Side-chain replacements in a minibinder for an HTH arsR-type domain-containing protein

The target is an HTH arsR-type domain-containing protein with this sequence: MFFDLSYGVDIILMIRIMEYLKRSQVSTVSGLARALGISKRTASKYVRMMNVLGLLEVNVVGKAWYVRLGPKADAFTHLFSGLRPVEVIAR

The starting minibinder has this sequence: QQEEEEEEEEEEEEEEEEILAEFFTSFLTQLETKVLKAIDNPKVKEIIRPILNLGKKAVRKLIRLYPPDEAVDAVFQVIPGVLYIIEEILEENQ

Folding the sequences together gives this model.
Amino acid sequence: MFFDLSYGVDIILMIRIMEYLKRSQVSTVSGLARALGISKRTASKYVRMMNVLGLLEVNVVGKAWYVRLGPKADAFTHLFSGLRPVEVIAR
Amino acid sequence: QQEEEEEEEEEEEEEEEEILAEFFTSFLTQLETKVLKAIDNPKVKEIIRPILNLGKKAVRKLIRLYPPDEAVDAVFQVIPGVLYIIEEILEENQ
């Protein structure tokens, strides 16, 4: 299911997805893949994971998956902002 | 048929819990690696390592005890708390 997780989750890709959706407000999974230069399979995997996390909302209309920012996206972003003091010190 | 629906719902909930566990395990492992790598003093590392382990255990318990939506909220509160404690220790050992 998440065989790629044995190599670690790409947090930077997650941030890029959320930043893109802040600008575009909504996208399809195919549009997201094209915009970020990743495969459709990778985009689908991250969208599903991030939907479970509450970072993305997915609305299925016909065969299209429409993706937008979810209710917990801001909390996740602030988590990285809260990490900044530790990151500065620990460098 | 009702048993099939209940089994499908249980499999879906187990899948969501597995997704959260895999994500937060990966996230915390990456975070632990970065924190410990940035610390030169081995005595400080040995003070911080148990705190990181305690945080990881707390995260795993939250994922098991709460529905996914509530578990994510709880974990997003625990992680900054653990990092705050680590930051204080680093400041005291400069």
């Amino acid at each position: 299911m998440f065989f790629d997780l044995s190599y670690g989750v790409d947090i930077i890709l997650m941030i890029r997805i959320m930043e893109y959706l802040k600008r575009s407000q909504v996208s399809t999974v195919s549009g997201l893949a094209r915009a970020l230069g990743i495969s459709k399979r990778t985009a689908s995997k991250y969208v599903r994971m991030m939907n479970v996390l509450g970072l993305l909302e997915v609305n299925v209309v016909g065969k299209a998956w429409y993706v937008r920012l979810g209710p917990k996206a801001d909390a996740f972003t602030h988590l990285f902002s809260g990490l900044r003091p530790v990151e500065v010190i620990a460098r | 048929q009702q048993e099939e629906e209940e089994e499908e719902e249980e499999e879906e909930e187990e899948e969501e819990e597995e997704i959260l566990a895999e994500f937060f395990t990966s996230f915390l492992t990456q975070l632990e690696t970065k924190v410990l790598k940035a610390i030169d003093n081995p005595k400080v590392k040995e003070i911080i390592r148990p705190i990181l382990n305690l945080g990881k255990k707390a995260v795993r318990k939250l994922i098991r005890l709460y529905p996914p939506d509530e578990a994510v909220d709880a974990v997003f509160q625990v992680i900054p708390g653990v990092l705050y404690i680590i930051e204080e220790i680093l400041e005291e050992n400069q």

Every structure here, and every gain or loss in binding, is computed rather than measured.

Introducing E18R/I79A in round 1 is predicted to lower binding sharply. Binder position 18, in helix 1, only grazes the target's N-terminus as either glutamate or arginine. In helix 3, the binder's Ala79 still meets the target's Leu79, as isoleucine did, but probably covers less of it.

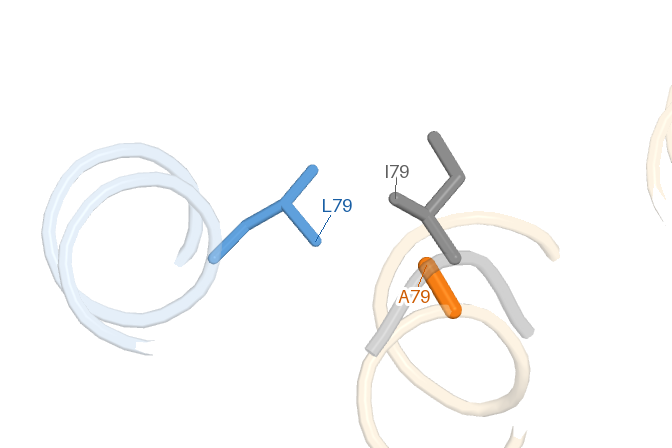
I79A beside the target's Leu79, with the old side chain gray, the new one orange and the target blue. Here and below, any dashes link polar atoms that lie close in one sampled model; the discussion ignores those that don't recur across predictions.

Bearing E18F/F23W/A38N in round 2, the binder is expected to bind far less strongly. No reliable complex emerges. The binder's original Phe23 nestles among the target's Val9, Ile11, Met14, Met49, Leu53 and Phe76. Tryptophan may be too large for that hydrophobic pocket, though the other two replacements could contribute.

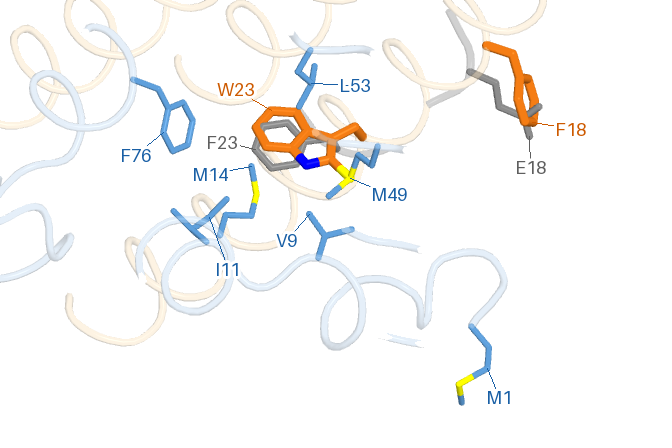
F23W and E18F with target residues including Met1, Ile11, Met14, Met49 and Phe76.

In round 3, predicted binding after E15I/E16D/L20I is much weaker. The binder's Ile15 cannot keep the glutamate's salt bridge to the target's Arg48, and its shorter Asp16 hardly reaches the target's Val52. Its Ile20 retains the leucine's contacts, but the binder shifts and its Asp69 loses a salt bridge to the target's Lys72.

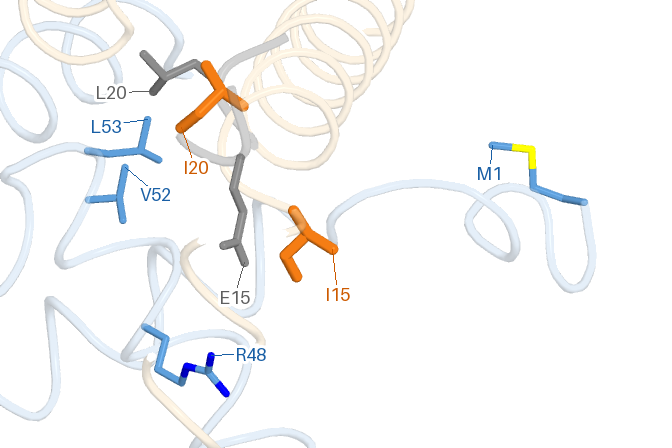
L20I and E15I with the target's Met1, Arg48, Val52 and Leu53.

F76L/I79A, applied in round 4, yields a far looser binder in the model. The binder's Phe76 had rested against the target's Leu55, Ala75, Phe76 and Leu79, and its Ile79 against that same Leu79. Shrinking both may remove too much hydrophobic surface from helix 3, and no convincing bound arrangement remains.

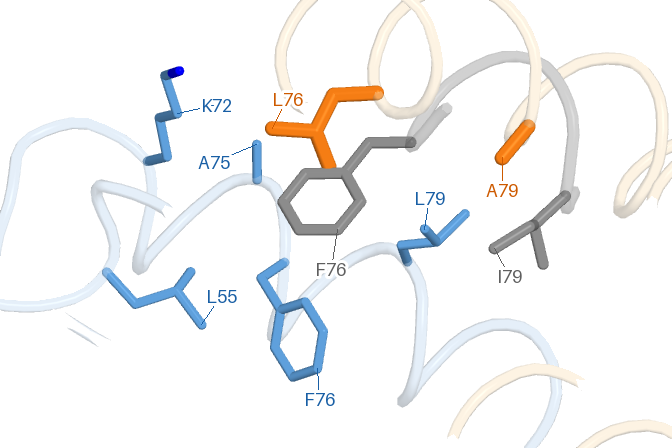
F76L and I79A with the target's Leu55, Lys72, Ala75, Phe76 and Leu79.

Introducing E18R/P80N in round 5 is predicted to raise binding, and this becomes the best design so far. The contacts do not explain the gain: the binder's Arg18 has no stable partner, and its Asn80 touches the target's Leu79 less than proline did. Removing a proline, which interrupts backbone hydrogen bonding, may benefit helix 3, but neither replacement is tested alone. Both carry forward.

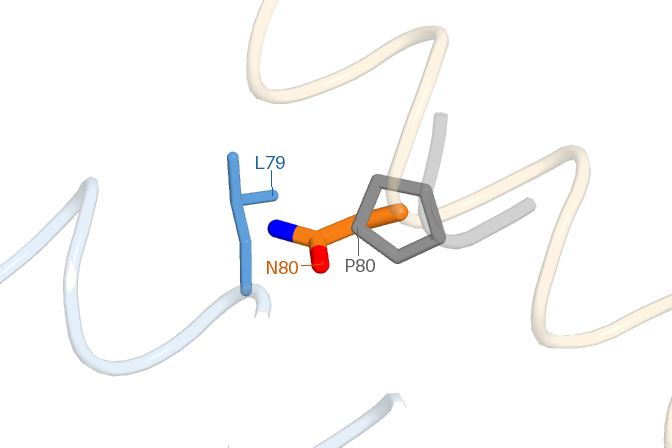
P80N beside the target's Leu79.

With A38G/V72L/F76Y in round 6, the binder is expected to hold the target far less strongly. The model cannot place it reliably. The binder's Val72 had fitted against the target's Leu53 and Lys72, where leucine may crowd. Tyrosine brings a hydroxyl toward a nonpolar patch, and glycine may loosen helix 1.

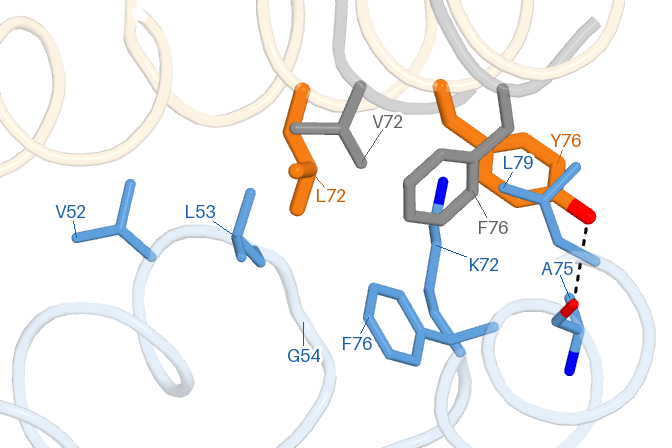
F76Y and V72L with target residues including Leu53, Lys72, Phe76 and Leu79.

Computed binding after I19W/K34F, in round 7, is much weaker. The binder's Ile19 had lain against the target's Met49 and Val52, while its Lys34 only brushed the target's Val86 and Ile89. The new rings may be too bulky, but there is no dependable structure to check.

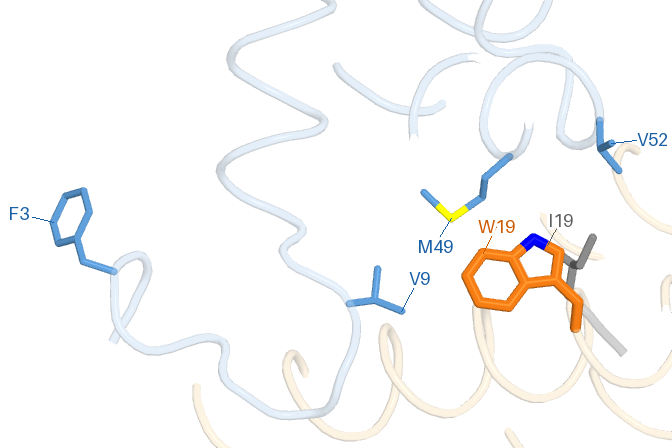
I19W with the target's Phe3, Val9, Met49 and Val52.

L20R/F27R/E87D, applied in round 8, gives a far looser predicted binder, with no settled position on the target. The binder's Leu20 had covered the target's Val52 and Leu53, and its Phe27 the target's Ile11, Phe76 and Phe80. Burying charged arginines against such nonpolar surfaces is probably costly.

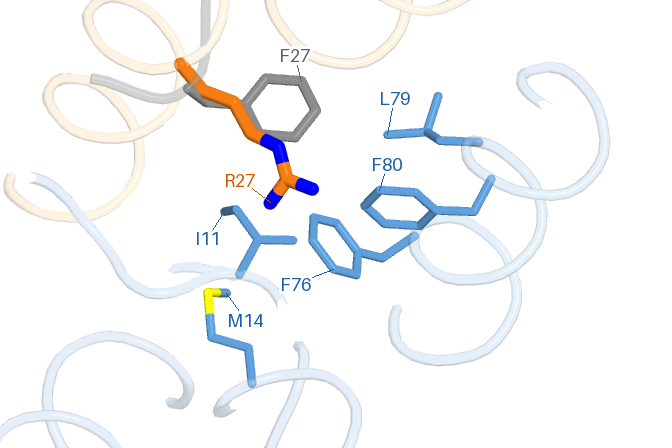
F27R, overlaid on the earlier design's pose, with the target's Ile11, Met14, Phe76, Leu79 and Phe80.

Introducing L20I/L83K in round 9 is predicted to lower binding. The binder's Ile20 keeps the target's Val52 but lets go of its Leu53. The binder's Lys83 still lies against the target's Leu83, but brings a charge to a hydrophobic contact, which may account for the decline.

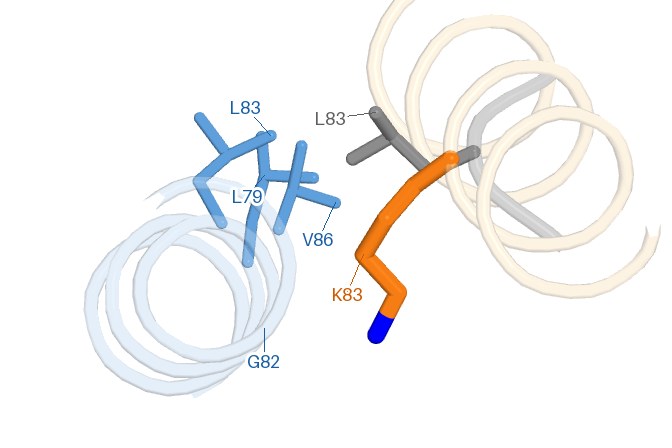
L83K with the target's Leu79, Gly82, Leu83 and Val86.

Bearing I19H/E22Y/L90Y in round 10, the binder binds far less strongly in the model. No trustworthy complex forms. Histidine is probably a poorer match than isoleucine for the target's nonpolar Met49 and Val52. The tyrosines replace the binder's Glu22, which leaned on the target's Leu5, and its Leu90, which had no lasting contact.

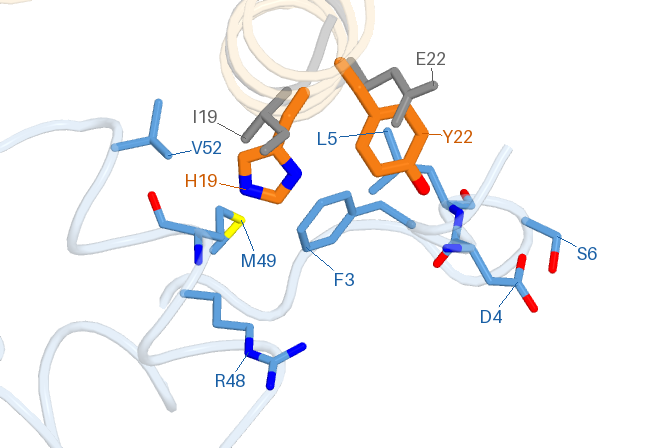
I19H and E22Y, overlaid on the earlier design's pose, with target residues including Leu5, Met49 and Val52.

In round 11, expected binding after F27N/N80W is much weaker, and the binder's placement is uncertain. A small, polar asparagine is unlikely to fill the space that the binder's Phe27 occupied among the target's Ile11, Phe76 and Phe80. Tryptophan also adds considerable bulk where the binder's Asn80 only skimmed the target's Leu79.

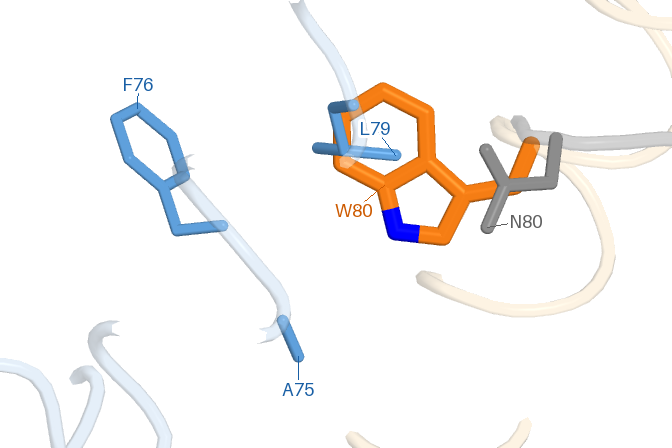
N80W, overlaid on the earlier design's pose, with the target's Ala75, Phe76 and Leu79.

F24W/S26L, applied in round 12, is predicted to yield a much looser binder, with no well-defined complex. The binder's Ser26 had made a hydrogen bond to the backbone of the target's Val9, which a leucine side chain cannot do. Tryptophan may also fit poorly where the binder's Phe24 met the target's Leu53.

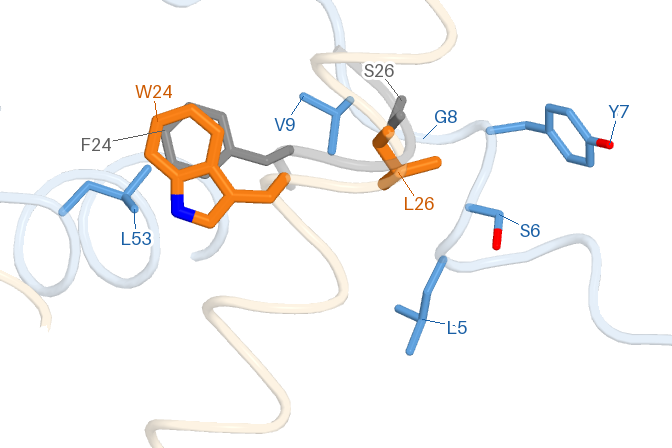
S26L and F24W with the target's Leu5 through Val9 and Leu53.

Introducing E16A/E22D in round 13 is expected to lower binding greatly. Both side chains shorten, nearly losing the target's Val52 and losing its Leu5, respectively. The binder shifts, so that its Ser26 no longer bonds to the target's Val9 and its Phe27 leaves the target's Ile11. The reach of these glutamates may help seat helix 1.

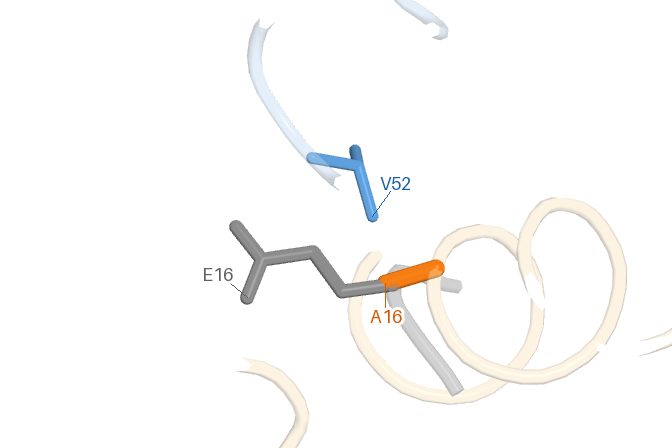
E16A beside the target's Val52.

Carrying F27T/F76N in round 14, the binder is predicted to bind far less strongly. It finds no clear position. Two binder rings that both touched the target's Phe76 give way to small polar groups, probably stripping hydrophobic contact from both helices at once.

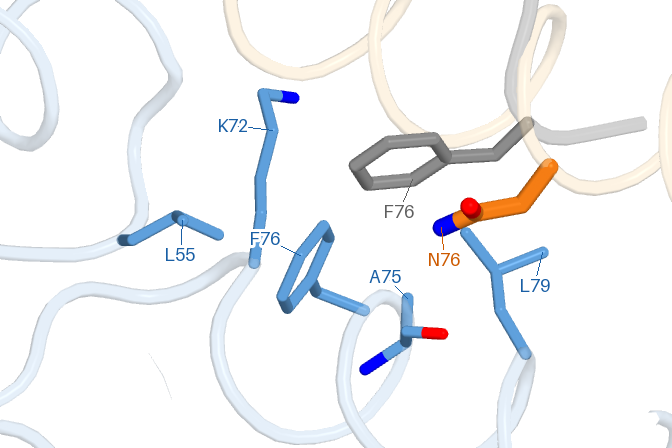
F76N, overlaid on the earlier design's pose, with the target's Leu55, Lys72, Ala75, Phe76 and Leu79.

Modelled binding after A38M/N80L, in round 15, is about the same. The binder's Met38 reaches the target's Glu87 and Ala90, and its Leu80 rests on the target's His78 and Leu79, whereas the old side chains made only glancing contact. Extra contact need not improve a design, and neither replacement is kept.

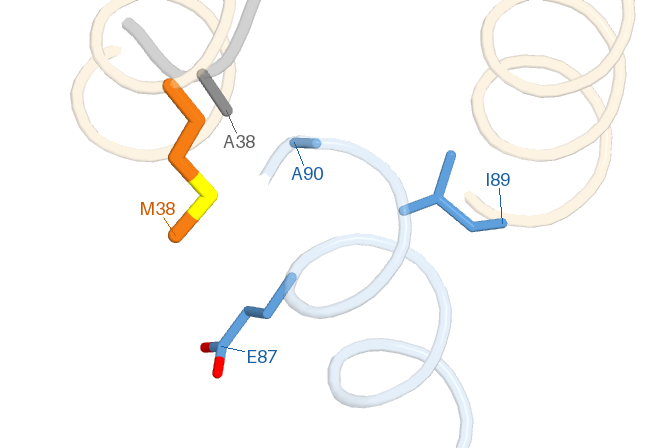
A38M with the target's Glu87, Ile89 and Ala90.

E3L/L20I/F76L, applied in round 16, yields a tighter predicted binder, and all three replacements join the best design so far. Binder position 3 has no steady target contact before or after. The binder's Ile20 keeps only the target's Val52, and its Leu76 only the target's Phe76. Meanwhile the binder's Phe27 gains the target's Leu79, and its Asp73 settles against the target's Lys72, so the smaller leucine may let neighbors fit more closely. No single replacement can take the credit. L20I and F76L both appeared in losing combinations earlier, a reason not to judge one replacement by its group.

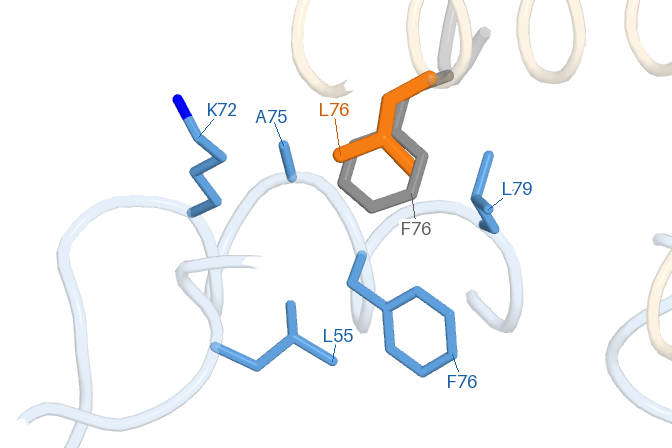
F76L with the target's Leu55, Lys72, Ala75, Phe76 and Leu79.

Introducing E16D/L31A/L83E in round 17 is predicted to lower binding steeply, leaving no credible complex. The binder's Leu83 had sat against the target's Leu79, Pro85 and Val86, an unpromising place for a carboxylate. The other two replacements shorten side chains that touched the target's Val52 and Val86.

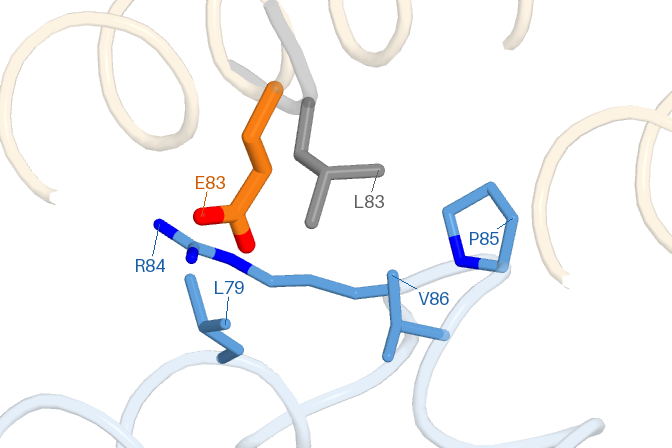
L83E, overlaid on the earlier design's pose, with the target's Leu79, Arg84, Pro85 and Val86.

Bearing E4S/I85K in round 18, the binder is expected to bind less strongly. It shifts on the target, yet neither position makes a steady contact before or after, so the contacts leave this result unexplained.

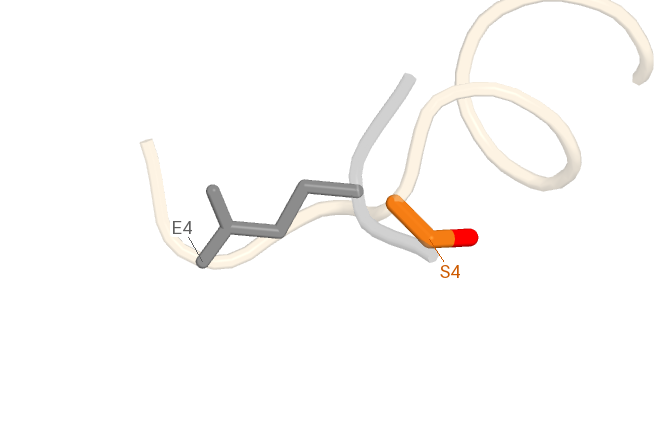
E4S, with no target residue near enough to be drawn.

In round 19, computed binding after T25V/V75I/I79A is much weaker, with no reliable placement. Of the binder residues replaced, only Ile79 consistently touched the target, at its Leu79. Every variant containing I79A fares badly, which suggests that the larger side chain matters, although it is never changed alone.

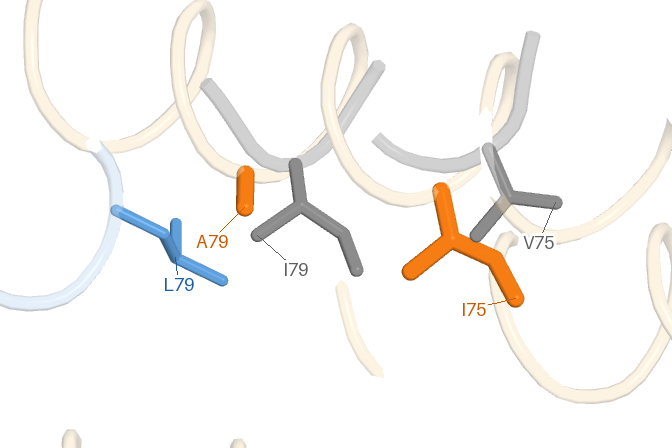
I79A and V75I with the target's Leu79.

The best design overall carries E3L/E18R/L20I/F76L/P80N, from rounds 5 and 16. It is predicted to bind far better than the starting design, and its interface is modelled with confidence.

Its sequence is: QQLEEEEEEEEEEEEEERIIAEFFTSFLTQLETKVLKAIDNPKVKEIIRPILNLGKKAVRKLIRLYPPDEAVDAVLQVINGVLYIIEEILEENQ

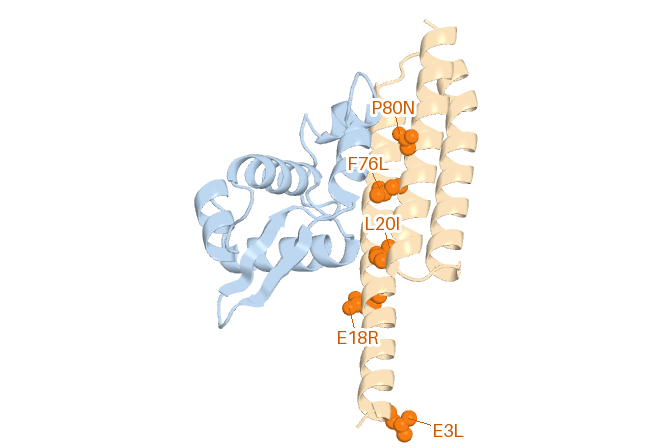
The whole final complex, with the target pale blue, the binder pale orange and the side chains that differ from the start as orange spheres.

The predictions favor a binder that presents a closely fitted hydrophobic face on helices 1 and 3. At its center, the binder's Phe23 fills the pocket around the target's Met14 and Met49, and its Phe27 meets the target's Ile11, Phe76, Leu79 and Phe80. The binder's Glu16, Ile19, Ile20, Phe24 and Val72 together cover the target's Val52 and Leu53. Medium-sized aliphatic side chains suit binder positions 31, 76, 79 and 83, which between them face the target's Phe76, Leu79, Pro85 and Val86.

Around that face, the favored design uses polar side chains with specific partners. The binder's Ser26 and Gln30 hydrogen-bond to the backbone of the target's Val9, and its Asp69 and Asp73 form salt bridges with the target's Lys72. Its Asn80, in place of a helix proline, and its Glu87 both engage the target's Arg84.

Because replacements always come in groups, the things to avoid are inferences. The predictions disfavor charged or polar side chains at binder positions 19, 20, 27, 76 and 83, tryptophan at 19, 23 and 24, shorter side chains at 16, 22 and 79, and loss of the hydrogen-bonding group at 26.